# Minibinder designs against the CP4-6 prophage protein

The target was the CP4-6 prophage protein from Enterobacterales.

Target sequence: MKHIPSLLLAGALLLPLSAQAVPNLWSADSGQGVTEYRITNTEGSVFTVNCTGNPDEDNTLQHSVAVSPVNGQGVDSHFSTEAYIVVVIDDQQYGIPSSLGWRNADNAWFAFIEAIGSATQFDVYLNDRHVGAWEPRQKNVQKVLADIASCATTHRE

Starting binder sequence: SEEELEKKLEEIFEELVKLKTEKEADERLKEKLKENPELHQAVINSLKFRGKVYDFLEEFRRRRQ

The two are predicted to dock like this:
Amino acid sequence: MKHIPSLLLAGALLLPLSAQAVPNLWSADSGQGVTEYRITNTEGSVFTVNCTGNPDEDNTLQHSVAVSPVNGQGVDSHFSTEAYIVVVIDDQQYGIPSSLGWRNADNAWFAFIEAIGSATQFDVYLNDRHVGAWEPRQKNVQKVLADIASCATTHRE
Amino acid sequence: SEEELEKKLEEIFEELVKLKTEKEADERLKEKLKENPELHQAVINSLKFRGKVYDFLEEFRRRRQ
Repeated sequence: MKHIPSLLLAGALLLPLSAQAVPNLWSADSGQGVTEYRITNTEGSVFTVNCTGNPDEDNTLQHSVAVSPVNGQGVDSHFSTEAYIVVVIDDQQYGIPSSLGWRNADNAWFAFIEAIGSATQFDVYLNDRHVGAWEPRQKNVQKVLADIASCATTHRE
Repeated sequence: SEEELEKKLEEIFEELVKLKTEKEADERLKEKLKENPELHQAVINSLKFRGKVYDFLEEFRRRRQ
């Protein structure tokens, strides 16, 4: 007749190693007008690109980068004081601006978004100290970061 | 606990609404997060808490129209 799948509550469902926790795998999540692109390296450090659709009083989209070292406190380029984040891609340094809405900061942000959107390897420094390295696979980057170019826009029209 | 962090964030927002500009509120928020490390980490690591910050700043701006 019918069978009760009594083991569907098996403990294996209680310990999911989700794909988002897999090292060097980008994931994206959205809510409240914010898109979050997140990746964890093999050491457990987390790198996040935060893209907002919610402009400030100057009509600026204050996007940010967050980095959470595996054994330290996380920082955000906008919401943390004294957090100087530098991303290195192909020997080029991308300093993350703490505020957008100025020509030099917006140009730096645009260059970073262009580079990270196709990067298969990058290193992160926080206040001149190396946090770690990430190595996402090309197909994962192309798939998950497909729309990240929209995050380069710093003003609502 | 998450409930305690939400309450702390609400208390911070109640102080911030007294400020004149969003720029002042944003600066004071950064100082308050520095003073409250657990809440700061929640804002960094949780879309829920970050969304609350953006909703507050949008509401702050709307009140000053």

All structures and binding effects described here were predicted by computation, and none was measured in a laboratory.

## The target loop from Gly74 to Phe79

The first design evaluated Asp26→Lys, in binder helix 2, which was predicted to help binding. Asp26 had hydrogen-bonded to target His78. Lysine kept that bond and also lay against target Phe79, although binder Lys30 lost its packing against His78. The longer side chain probably offered the aromatic ring more nonpolar surface, and a positive charge may have better suited the nearby target Asp56. This design became the current lead, and Lys26 was carried forward.

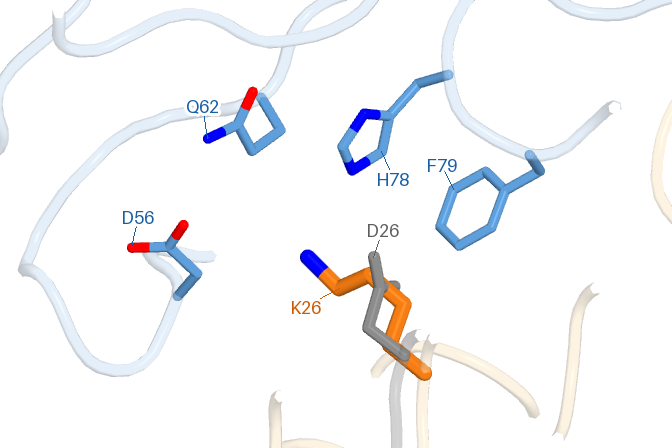
Asp26→Lys is shown with the old side chain in gray, the new one in orange, and target Asp56, Gln62, His78 and Phe79 in blue. Here and below, any dashes link polar atoms that lie close in one sampled model; some don't hold up in repeat predictions, and the text doesn't count them.

Relative to the current lead, Ile44→Asn in helix 3 greatly weakened the predicted association. Isoleucine had rested on target Gly74 and Val75, whereas asparagine hydrogen-bonded to the Gly74 backbone. Elsewhere, binder Lys26 left target Phe79 and the backbone of binder Lys23 lost its bond to target Glu57, while binder Leu47 and Tyr54 gained contact with target Gly31 and Thr52, respectively. The new hydrogen bond was apparently a poor exchange for a nonpolar fit against the loop.

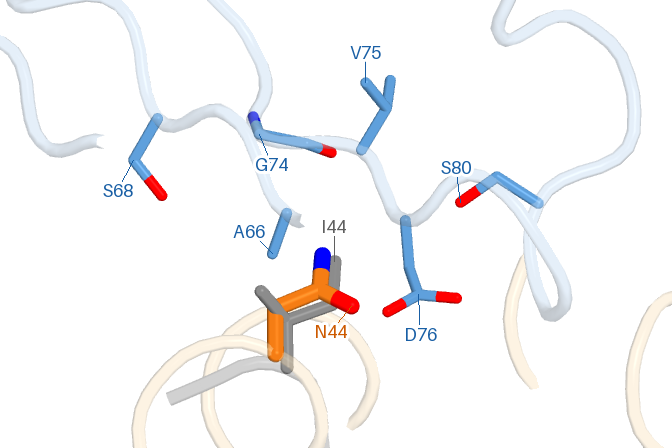
Ile44→Asn is shown among target Ala66, Ser68, Gly74, Val75, Asp76 and Ser80.

## The target's strands and Gln32

Carrying Asn45→Glu in helix 3, the binder formed a weaker modelled interaction than the current lead. The backbone at position 45 still bonded to target Arg38, and glutamate added a hydrogen bond to target Ser68. These contacts did not explain the decline, though the cost of drawing a carboxylate partly out of water may have contributed.

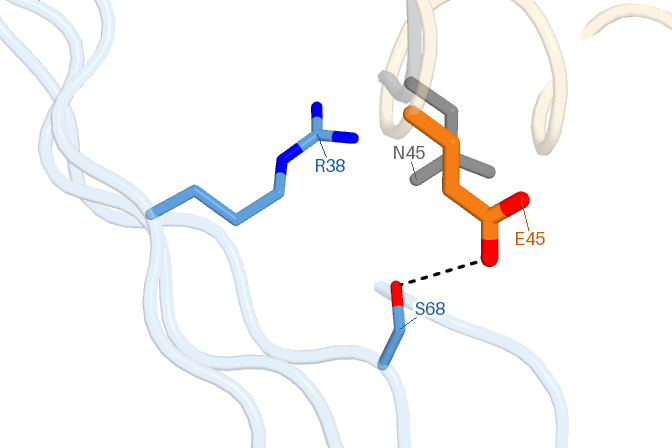
Asn45→Glu is shown beside target Arg38 and Ser68.

As for Arg50→Tyr in helix 4, the binder was predicted to hold the target far more loosely. Arg50 only grazed target Asn50 in the current lead, although it had formed a salt bridge with target Glu36 in the starting model. With tyrosine, the binder docked differently and the new ring lay against target Lys2. A flexible, positive side chain may have helped set the original orientation, but the rearrangement made it hard to blame any particular contact.

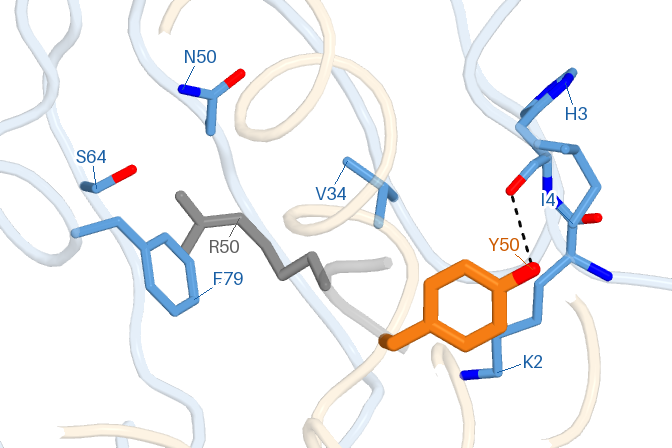
Arg50→Tyr is shown with target residues including Lys2, Val34, Asn50 and Phe79.

Binding was next evaluated for Gly51→His, also in helix 4, which hurt the computed affinity. Glycine had made only faint contact with target Gln32, and histidine formed a hydrogen bond to it. That gain left the result unexplained, unless the bond was too modest to repay the cost of accommodating a bulky ring.

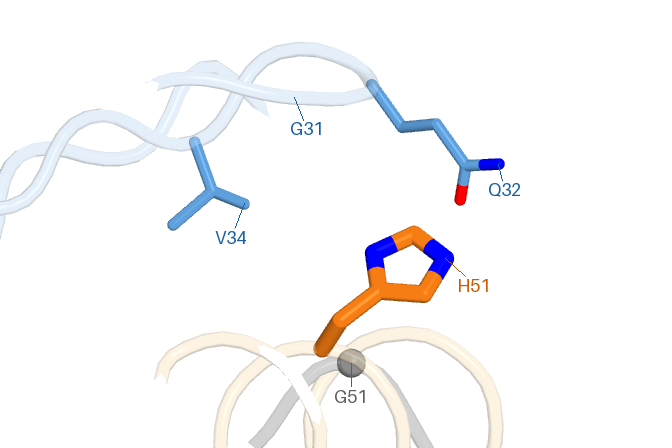
Gly51→His is shown near target Gly31, Gln32 and Val34.

Compared with the current lead, Tyr54→Arg in helix 4 sharply weakened the modelled association. The tyrosine had packed against both Val34 and Phe79 of the target, spanning a strand and a loop. Arginine merely brushed target Gln32 and Val34 and no longer met Phe79. This nonpolar patch seemed to need the broad face of a ring, which a flexible, charged side chain could not supply.

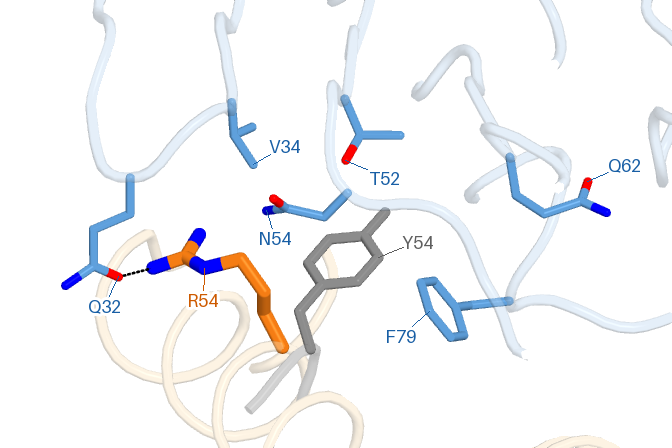
Tyr54→Arg is shown with target residues including Gln32, Val34, Thr52 and Phe79.

## Around target Phe79 and Arg38

With Leu57→Ile in helix 4, the binder's predicted interaction was weaker than that of the current lead. Both side chains touched target Phe79, but binder Lys26 lost its contact with that ring, and binder Arg61 lost its hydrogen bond to the backbone of target Pro55. Isoleucine branches closer to the backbone than leucine, so the change of shape may have unsettled the neighboring contacts.

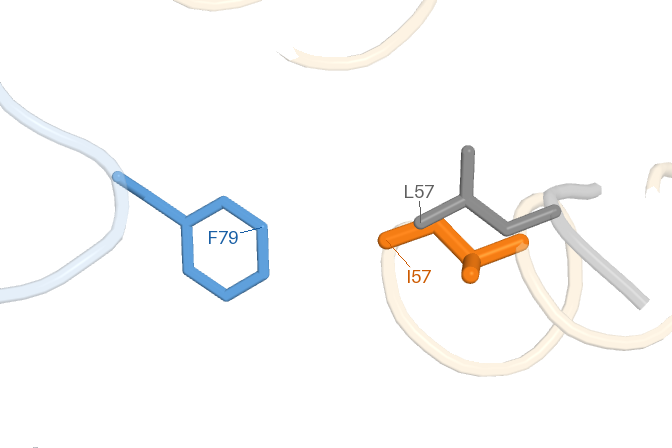
Leu57→Ile is shown next to target Phe79.

In the case of Asn45→Lys in helix 3, the binder was expected to bind about as tightly as the current lead. The backbone bond to target Arg38 persisted. Elsewhere, binder Lys26 gained a salt bridge to target Asp56, binder Tyr54 met target Thr52, and binder Asp55 hydrogen-bonded to target Gln32. These additions brought no clear benefit, and Asn45 was kept.

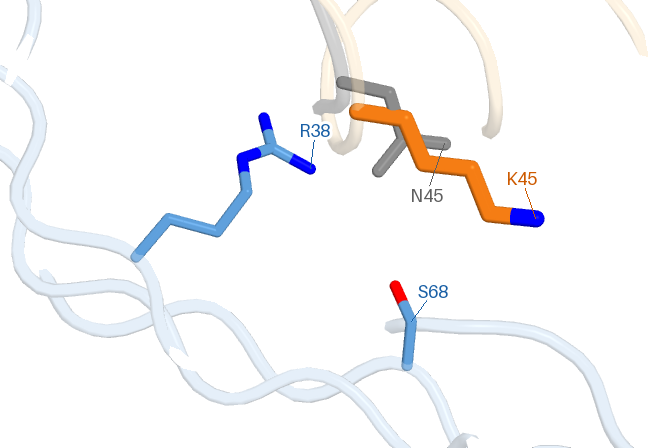
Asn45→Lys is shown with target Arg38 and Ser68.

The next design evaluated Lys30→Arg in helix 2, which helped predicted binding. Lysine had leaned on target Phe79. Arginine kept that contact, reached target Thr81 and hydrogen-bonded to the backbone of target His78. Its longer reach and flat guanidinium group, a good donor to backbone carbonyls, plausibly let it engage more of the loop. This design, carrying Lys26 and Arg30, became the current lead.

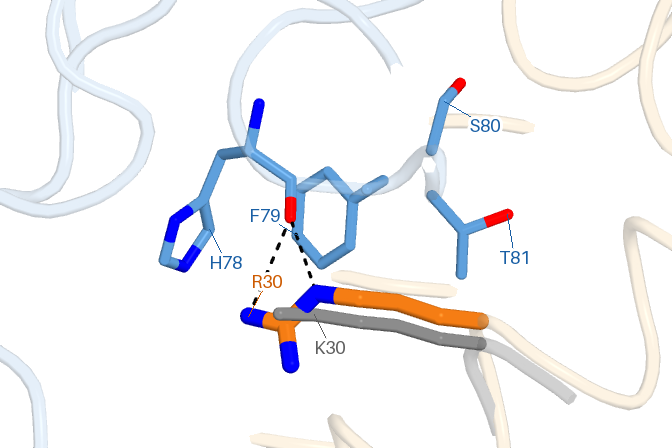
Lys30→Arg is shown along target His78, Phe79, Ser80 and Thr81.

## The target's acidic loop and Gln32

Relative to the current lead, Arg61→Tyr in helix 4 weakened the computed association. Arginine had lain against target Asp56 and Glu57 while hydrogen-bonding to the backbone of target Pro55. Tyrosine preserved the packing but gave up the bond, along with a positive charge beside the acidic residues. Either loss could have accounted for the result.

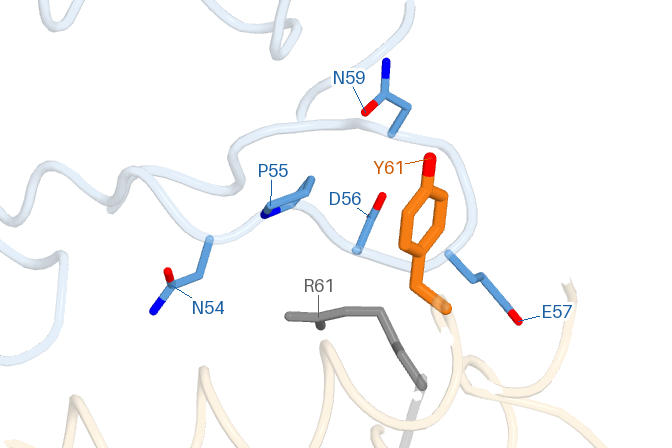
Arg61→Tyr is shown with target Asn54, Pro55, Asp56, Glu57 and Asn59.

Carrying Asp55→Glu in helix 4, the binder formed a modelled interaction that roughly matched that of the current lead. Aspartate had sat against target Gln32, whereas the longer glutamate only skimmed it. The charge was unchanged and the contact appeared to matter little, so Asp55 remained.

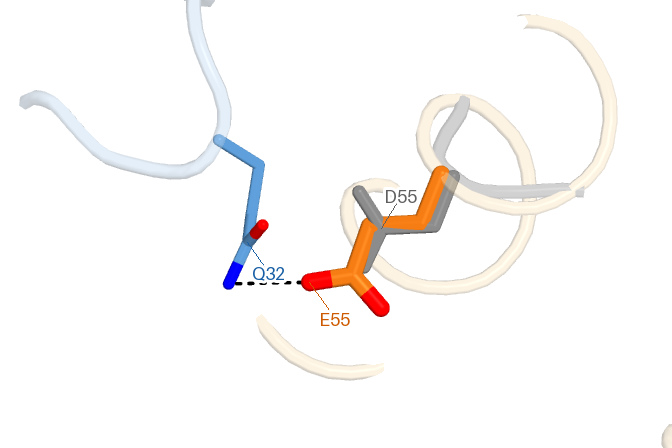
Asp55→Glu is shown beside target Gln32.

As for Arg61→Lys, the binder was predicted to bind much like the current lead. Lysine reproduced both the hydrogen bond to the target Pro55 backbone and the packing against target Asp56 and Glu57. Read alongside the tyrosine result, this suggested that the position called for a long, positive hydrogen-bond donor, and that either basic residue would serve. Arg61 stayed in place.

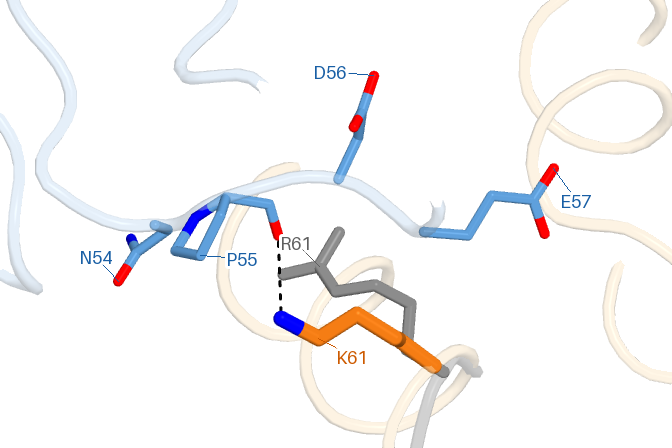
Arg61→Lys is shown with target Asn54, Pro55, Asp56 and Glu57.

## Binder helix 3 and the helix 4 contact with target Gln32

Binding was then evaluated for Ile44→Val in helix 3, which improved the predicted affinity. Valine rested on target Gly74 and Val75 just as isoleucine had, so the contacts alone did not explain the gain. Being shorter by a carbon, it may have fitted the loop more comfortably while keeping the nonpolar character that asparagine lacked. Val44 joined Lys26 and Arg30 in the current lead.

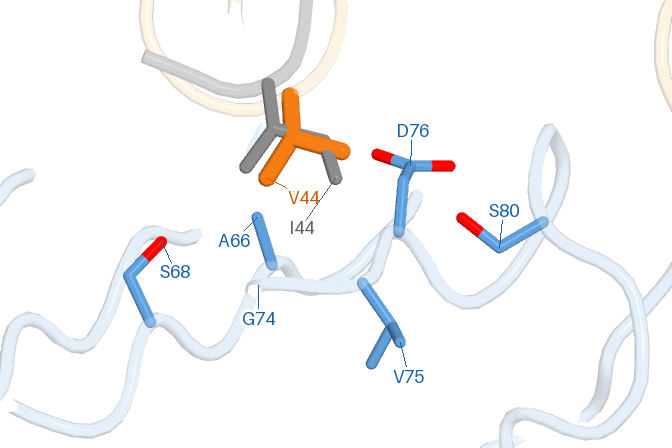
Ile44→Val is shown among target Ala66, Ser68, Gly74, Val75, Asp76 and Ser80.

Against the current lead, Asp55→Gln in helix 4 left the computed association essentially unaltered. Both residues made only glancing contact with target Gln32. Since neither lengthening the side chain nor removing its charge had much effect, position 55 was probably peripheral. The replacement was not carried forward.

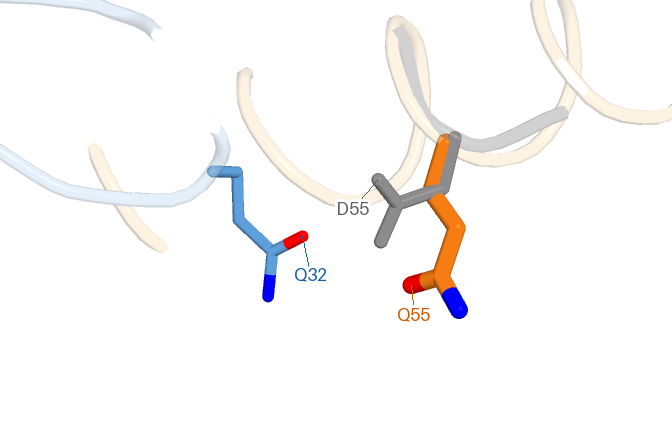
Asp55→Gln is shown near target Gln32.

With Gln41→Tyr in helix 3, the binder formed a weaker predicted interaction than the current lead. Glutamine had nestled against target Gln73 and Gly74, hydrogen-bonding to the former and to the backbone of the latter. Tyrosine scarcely reached Gln73, and a new bond from binder His40 to that residue did not make up the difference. The slender amide likely met the loop in a way the rigid ring could not.

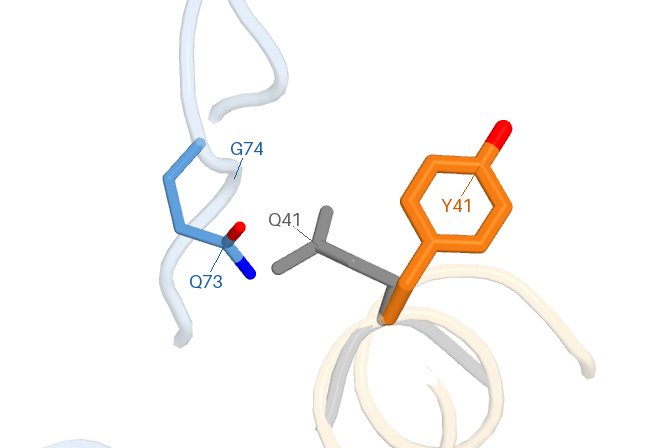
Gln41→Tyr is shown with target Gln73 and Gly74.

When Asn45→Lys was tried again, now alongside Arg30 and Val44, the binder was expected to hold the target about as well as the current lead. Here Asn45 had a hydrogen bond to target Ser68, which lysine lost while keeping the backbone bond to target Arg38. The Ser68 bond therefore seemed dispensable, consistent with its failure to help the glutamate design. Asn45 was retained.

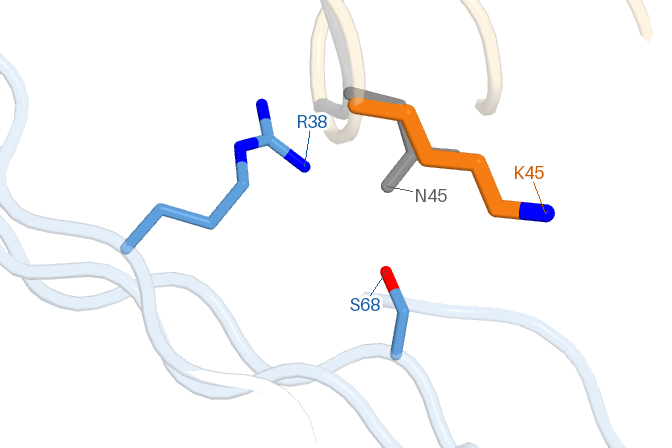
Asn45→Lys is shown beside target Arg38 and Ser68.

## The interface as a whole

The best design overall carried Asp26→Lys + Lys30→Arg + Ile44→Val. It was predicted to bind far better than the starting binder, and its interface was modelled with confidence.

Final binder sequence: SEEELEKKLEEIFEELVKLKTEKEAKERLREKLKENPELHQAVVNSLKFRGKVYDFLEEFRRRRQ

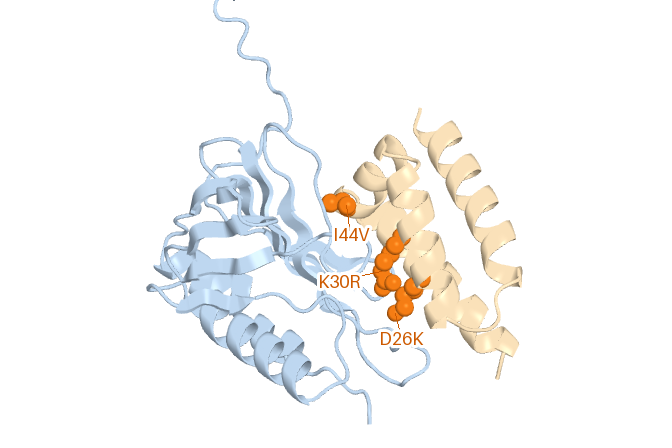
The final complex is shown with the target in pale blue, the binder in pale orange, and the side chains of Asp26→Lys + Lys30→Arg + Ile44→Val as orange spheres.

The predictions favored a binder that surrounded target Phe79. Binder Leu29, Val53, Tyr54 and Leu57 supplied nonpolar contact, with an aromatic ring preferred to arginine at 54 and leucine to isoleucine at 57. Long, positive side chains completed the site: Lys26 and Arg30 both touched the ring and bonded to target His78, and Lys26 also paired with target Asp56 in the final model.

Around that center, the predictions favored a small nonpolar residue at binder position 44 against target Gly74 and Val75, glutamine at 41 beside target Gln73, arginine at 50 near target Glu36, and arginine or lysine at 61 along the target's acidic loop. Binder Glu22 and Lys23 also met that loop, and Leu47 lay on the target's strands, but these were never varied. Binder position 55 tolerated glutamate or glutamine, and 45 tolerated lysine but not glutamate.

The replacements to avoid, by these predictions, were those that traded nonpolar packing for polar or charged groups at binder positions 44 and 54, and those that introduced rings at 41, 50, 51 or 61. A new hydrogen bond was not in itself a sign of progress, since Asn44, Glu45 and His51 each made one in designs predicted to bind more weakly.